The target, a SigE family RNA polymerase sigma factor from Actinomycetes, offers a helical surface where aromatic and aliphatic side chains lie beside amides and carboxylates. A binder has to cover the greasy part without leaving nearby polar groups buried and unpaired.

The target sequence is: MPQSTRGKEPASPAGFAEFCAASSPSLLRAAWLLAGDIQTAQDLVQDALVKAFVAWPRIREAEALAYTRRIMVNENIDRWRRARQEASTTPDHTSTQASSAMAVVDDRDQIIRMLARLPEQQRKVIVLRYYTDLSEAATAGALGISIGAVKSASSRGLAKLRSIHEIEGASDGRD

The starting binder, a 68-residue miniprotein, is: MREAFEELKRAVVEIVRRYGRDARGVERFSEREFRDIYRELIEAGDYESARLVSVFYKYLKRYGFLPR

Folding the sequences together gives this model.
Amino acid sequence: MPQSTRGKEPASPAGFAEFCAASSPSLLRAAWLLAGDIQTAQDLVQDALVKAFVAWPRIREAEALAYTRRIMVNENIDRWRRARQEASTTPDHTSTQASSAMAVVDDRDQIIRMLARLPEQQRKVIVLRYYTDLSEAATAGALGISIGAVKSASSRGLAKLRSIHEIEGASDGRD
Amino acid sequence: MREAFEELKRAVVEIVRRYGRDARGVERFSEREFRDIYRELIEAGDYESARLVSVFYKYLKRYGFLPR
Repeated sequence: MPQSTRGKEPASPAGFAEFCAASSPSLLRAAWLLAGDIQTAQDLVQDALVKAFVAWPRIREAEALAYTRRIMVNENIDRWRRARQEASTTPDHTSTQASSAMAVVDDRDQIIRMLARLPEQQRKVIVLRYYTDLSEAATAGALGISIGAVKSASSRGLAKLRSIHEIEGASDGRD
Repeated sequence: MREAFEELKRAVVEIVRRYGRDARGVERFSEREFRDIYRELIEAGDYESARLVSVFYKYLKRYGFLPR
């Protein structure tokens, strides 16, 4: 029945501040996993929330998180596209000293560390496939690679994450 | 849109006043004033408030309300 009429069920104007507070940890986690450093992640979240705010009268509250996450992913894909065009020897390792101050620091910190050790393509595939729920085909399109390359990067990336987890677990349990 | 803006502005005004600052005309604050408020919020660990202030600032900057 209801192709809901968008004009009749707008998000409440008072609801944006609450949405912003409730969604920010989830959005930041996803952005952090995509960007690899906290500063870029904060920028991605903030830019996506501004666009969600502009659209706020037109989005239904139940869809606001998915809408905002899609904006954030698309912006990051555009960031990746621009980085590929600049094709320079910029060190990827400069993002390893990011400070952290979050409620679930240990889990997010460990995941970020493990993902940072992946080759860039494997990291991006893992995040798009498993944290932002893109299909293999959508992931391939976003990265400009074949579906076979997505499958291969996913397989190798997961294997490497398991290996990193075992090594770090052994380190912590050493004697 | 106007109602959503006034609600966001009200939330930002409340934040600015909570940190002991005059919030009159907050939509006309300079980039420096927004940066100073943002830094104070981050140093205080009030990341939710910092997020709202940043969204407000970036919205104003994108739509031409913010002086250069």

All structures here are models, and each change in binding is a computed judgment of the interface, not a measurement. Every variant is made from, and compared with, the best design so far, called the template. At the outset the binder meets the target mainly through its N-terminal end and third helix.

## Variant 1: Leu52

The replacement p.Leu52Tyr alters a third-helix leucine that rests against the target's Ala17 and Cys20. It is predicted to diminish binding sharply. No reliable bound arrangement emerges, probably because a long, hydroxyl-tipped ring cannot fit where leucine lies close to the target helix.

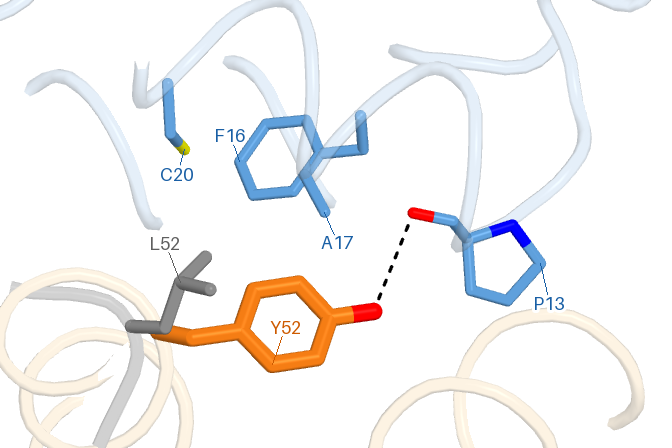
The p.Leu52Tyr site, with the old side chain gray, the new one orange, and target Pro13, Phe16, Ala17 and Cys20 blue. Throughout, dashed lines are the polar contacts of just the one model drawn; the description keeps to bonds found in a majority of the models.

## Variant 2: Met1

The binder's first residue lies across the target's Phe53, Val54 and Pro57, and p.Met1Tyr makes it aromatic. Predicted binding falls steeply, and the model cannot place the binder with confidence. A rigid ring may be unable to follow the surface as flexible methionine does.

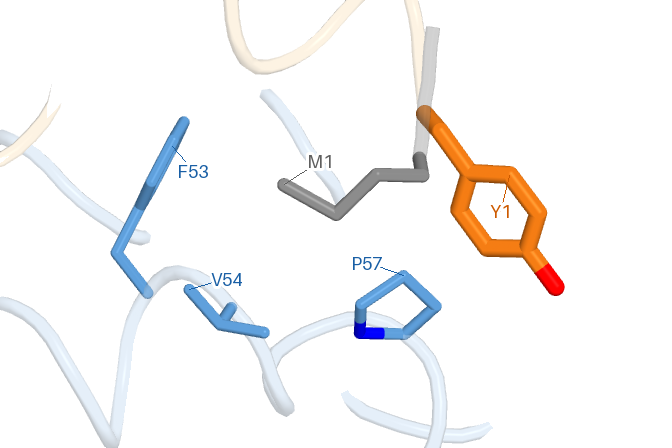
The p.Met1Tyr site with target Phe53, Val54 and Pro57.

## Variant 3: Glu7

In the first helix, p.Glu7Ser shortens a glutamate that touches the target's Pro13. This is predicted to boost binding. Serine keeps that contact and hydrogen-bonds to the backbone of target Pro13 and Ala14, so a small hydroxyl seems to suit this close approach better than a long, charged side chain. The variant becomes the template.

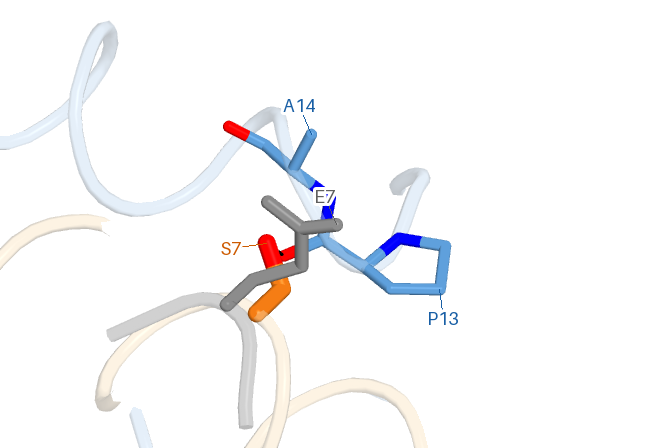
The p.Glu7Ser site with target Pro13 and Ala14.

## Variant 4: Glu3 and Phe5

Two first-helix replacements come together: p.Glu3Leu, at a residue leaning on target Pro13, and p.Phe5Tyr, at one grazing target Phe53. The pair is predicted to diminish binding greatly, and no trustworthy complex forms. Either the lost charge or the added hydroxyl could be responsible.

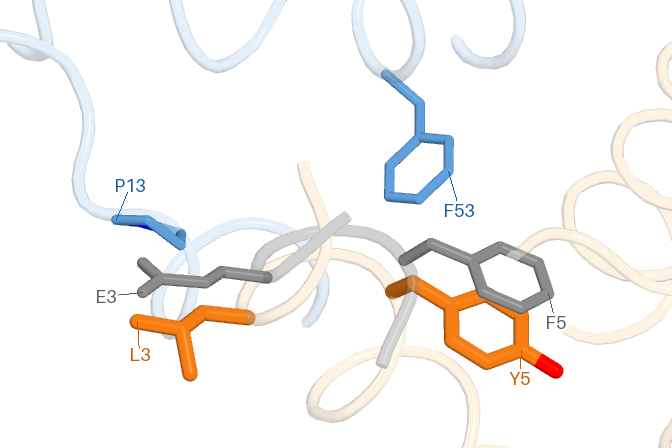
The p.Glu3Leu and p.Phe5Tyr sites with target Pro13 and Phe53.

## Variant 5: Met1 and Ser54

Here p.Met1Asn removes the methionine covering target Phe53, Val54 and Pro57, while p.Ser54Gly removes a third-helix hydroxyl that hydrogen-bonds to target Gln46. Predicted binding is essentially unchanged. The binder's Asn1 reaches only the proline, and its Gly54 bonds to the glutamine through the backbone, perhaps standing in for the hydroxyl. The template stays.

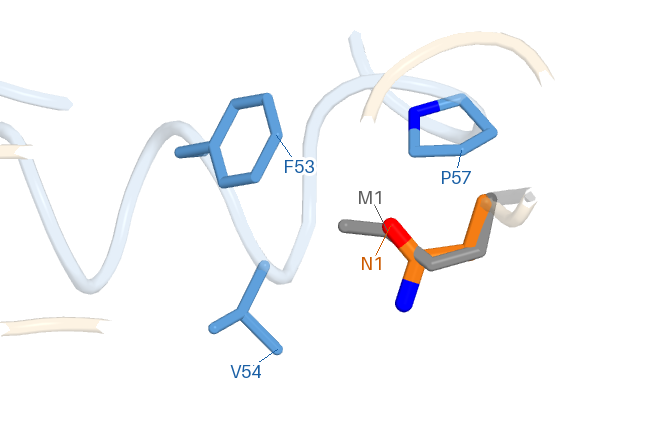
The p.Met1Asn site with target Phe53, Val54 and Pro57.

## Variant 6: Met1 and Ser7

This variant pairs p.Met1Asn, at the same hydrophobic patch, with p.Ser7Ala, which deletes the hydroxyl bonded to the backbone of target Pro13 and Ala14. A large loss of binding is predicted, with no dependable docking. Since the binder's Asn1 was tolerated in variant 5, suspicion falls on the missing hydroxyl, though the alanine is not tested alone.

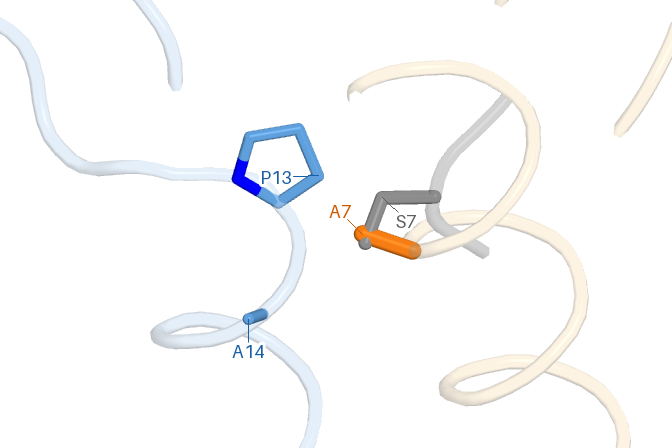
The p.Ser7Ala site with target Pro13 and Ala14.

## Variant 7: Tyr19 and Tyr47

The replacements p.Tyr19His, in the first helix, and p.Tyr47Glu, in the third, exchange two tyrosines that have no lasting target contact in the template. Together they are predicted to boost binding. Neither new residue holds on to the target, although the binder's Arg51 gains packing against target Ser24. The effect may be indirect and cannot be assigned to either replacement. Both enter the template.

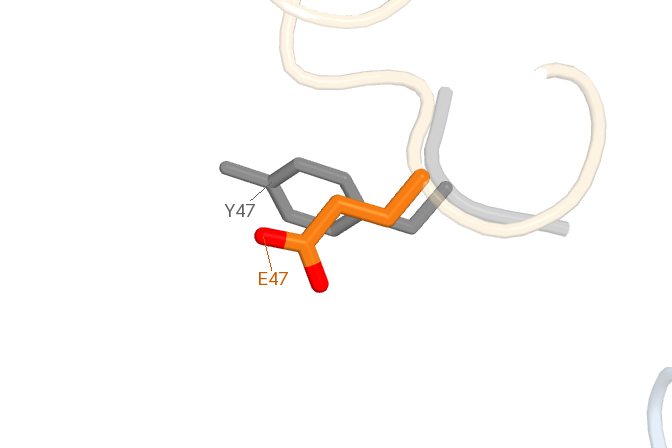
The p.Tyr47Glu site, with no target residue near enough to draw.

## Variant 8: Ala4

The first helix's Ala4 sits against target Pro13 and Phe53, and p.Ala4Phe adds a ring to its methyl group. The change is predicted to diminish binding severely. The binder finds no convincing position, which suggests that alanine already fills the available space.

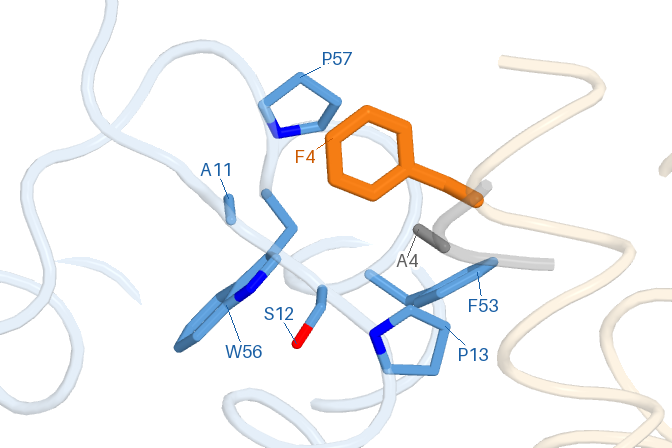
The p.Ala4Phe site with target residues including Pro13, Phe53 and Trp56.

## Variant 9: Leu8

One helical turn along, p.Leu8Val trims a leucine that packs against target Phe53. Modelled binding drops a long way. Valine still touches the ring, but the binder shifts and its Ala4 loses contact with that same phenylalanine. Leucine's extra reach probably sets the spacing between the helices.

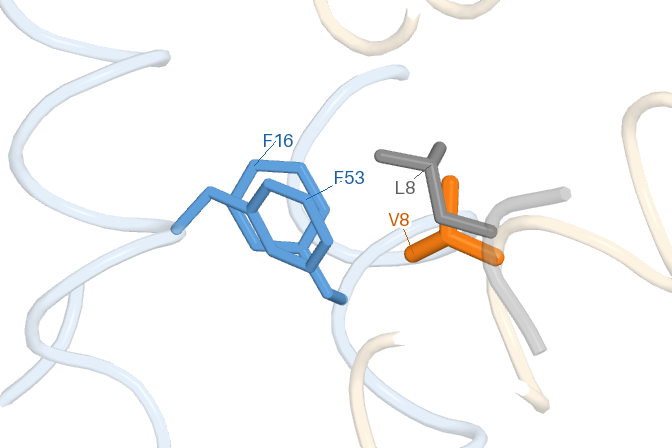
The p.Leu8Val site with target Phe16 and Phe53.

## Variant 10: Arg51

In the third helix, p.Arg51Met exchanges an arginine that hydrogen-bonds to target Ser24 and packs against it and Leu49. Methionine is predicted to boost binding. It gives up the hydrogen bond but nestles among target Ser24, Leu28, Val45, Gln46 and Leu49, a largely nonpolar pocket that likely prefers a flexible, uncharged chain to a guanidinium group.

The rest of the helix gains contacts too: binder Ser54 packs on target Gln46, binder Lys58 forms a salt bridge with target Asp43, and binder Tyr59 meets target Val50. This becomes the template.

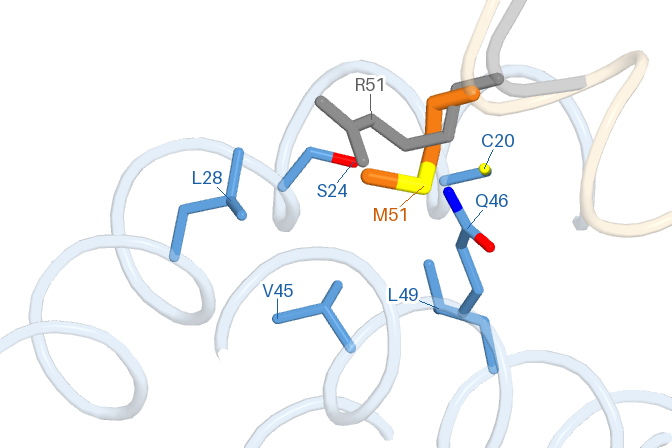
The p.Arg51Met site with target Ser24, Leu28, Val45, Gln46 and Leu49.

## Variant 11: Ala4

The replacement p.Ala4Phe is now made on the Met51 template, where the alanine still contacts target Pro13 and Phe53. Again it is predicted to diminish binding heavily, leaving no credible complex. Better packing along the third helix apparently makes no room beside the first.

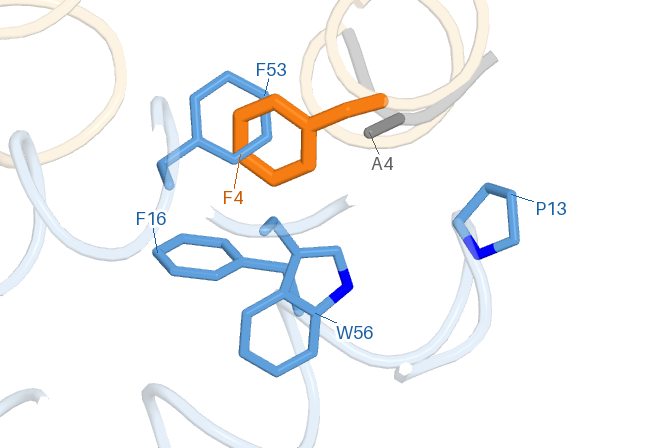
The p.Ala4Phe variant laid onto the earlier design's pose, with target Pro13, Phe16, Phe53 and Trp56.

## Variant 12: Ser54

With p.Ser54His, an imidazole takes the place of the serine lying against target Gln46. The predicted result is much weaker binding. Histidine still packs on the glutamine, so the contacts alone do not explain the loss. Crowding is plausible, given that glycine was tolerated here in variant 5.

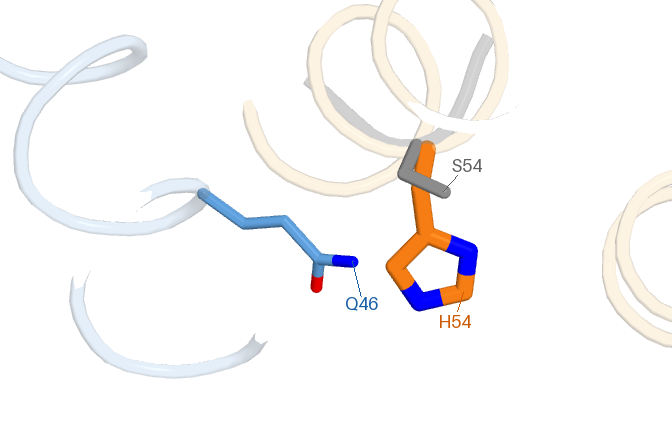
The p.Ser54His site with target Gln46.

## Variant 13: Ala44

The replacement p.Ala44Val enlarges a second-helix residue that has no persistent contact with the target. Binding is predicted to hold steady. Valine also stays clear of the interface, which presumably explains the indifference, and the template keeps alanine.

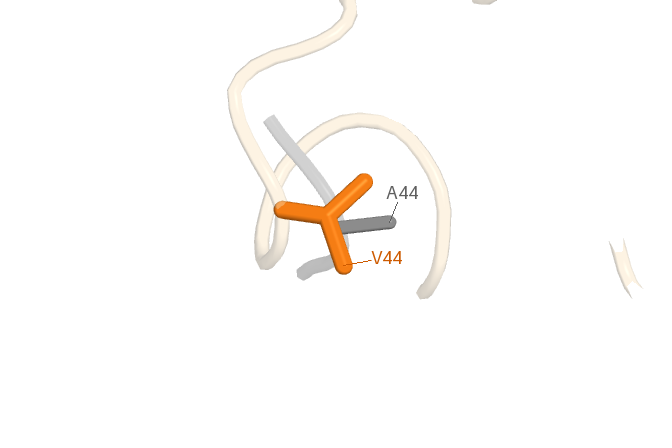
The p.Ala44Val site, with no target residue within drawing range.

## Variant 14: Met1

Now p.Met1Asn is made alone, on a template whose methionine touches target Phe53 and Pro57. It makes no appreciable difference to predicted binding, and is not carried forward. Asparagine retains only the proline contact. Methionine's packing thus seems dispensable, and the tyrosine in variant 2 more likely suffered from its own bulk.

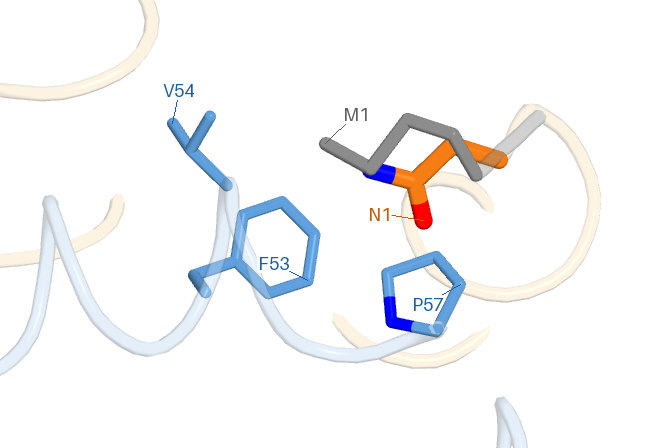
The lone p.Met1Asn replacement with target Phe53, Val54 and Pro57.

## Variant 15: Met1 and Ser54

This time p.Met1Asn, at the residue touching target Phe53 and Pro57, accompanies p.Ser54Ala, at the one against target Gln46. The pair leaves predicted binding about level, and the template stands. The binder's Asn1 only brushes the proline, while its Ala54 keeps the glutamine contact. Small size appears to matter more than a hydroxyl at binder position 54.

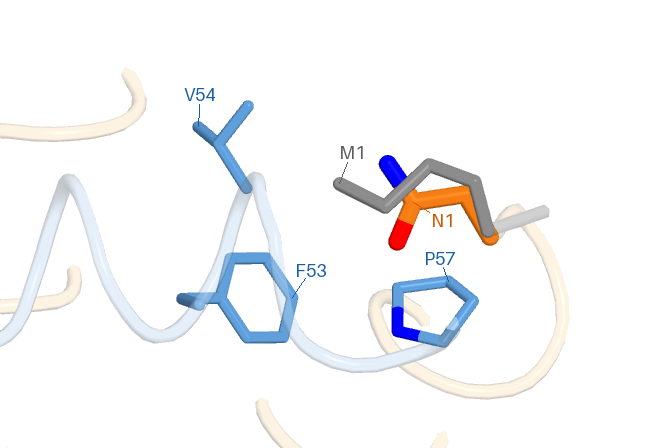
The p.Met1Asn site in this double variant, with target Phe53, Val54 and Pro57.

## Variant 16: Phe5

In the current template the binder's Phe5 packs against target Phe53, and p.Phe5Asn swaps its ring for a small amide. This is predicted to diminish binding. Asparagine hardly reaches the target ring, and contacts are also lost between binder Ser7 and target Ala14, and between binder Tyr59 and target Val50. The phenylalanine may help seat both helices, and it is retained.

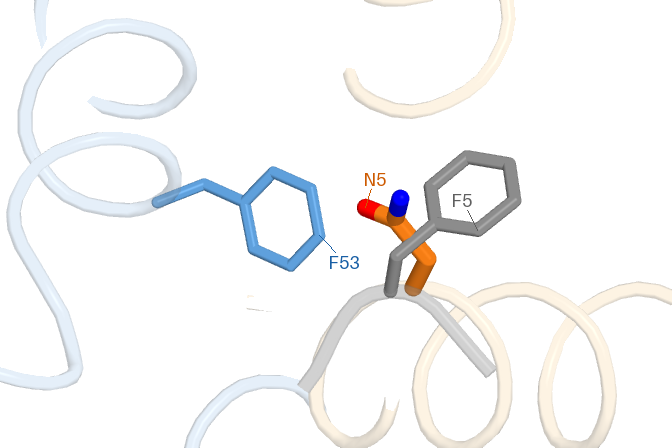
The p.Phe5Asn site with target Phe53.

## What the target asks of a binder

The best design is variant 10, which carries p.Glu7Ser, p.Tyr19His, p.Tyr47Glu and p.Arg51Met. It has a confidently modelled interface and is predicted to bind far better than the starting binder.

Its sequence is: MREAFESLKRAVVEIVRRHGRDARGVERFSEREFRDIYRELIEAGDEESAMLVSVFYKYLKRYGFLPR

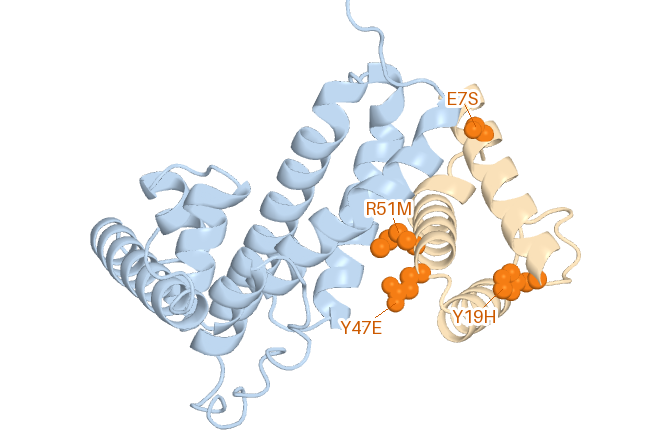
The final complex, with the target pale blue, the binder pale orange, and side chains that differ from the start as orange spheres.

The predictions favor a closely fitted hydrophobic center. Around target Phe53, the binder's first helix does best with a small residue at position 4, leucine's reach at 8 and phenylalanine at 5. Serine is favored at binder position 7, beside target Ala14, although its backbone hydrogen bonds are not evident in the final model.

On the binder's third helix, the predictions favor methionine at 51, in the pocket lined by target Leu28, Val45 and Leu49, leucine at 52 against target Ala17 and Cys20, and a small residue at 54 beside target Gln46. The binder's Val55, Tyr59 and Tyr63 extend the packing around target Val50, while its Lys58 pairs with target Asp43 and Asp47 and its Arg62 with Asp47, though none of these five was varied.

The models chiefly warn against rings at binder positions 1, 4, 52 and 54, shorter side chains at 5 and 8, and a return to long, charged residues at 7 and 51.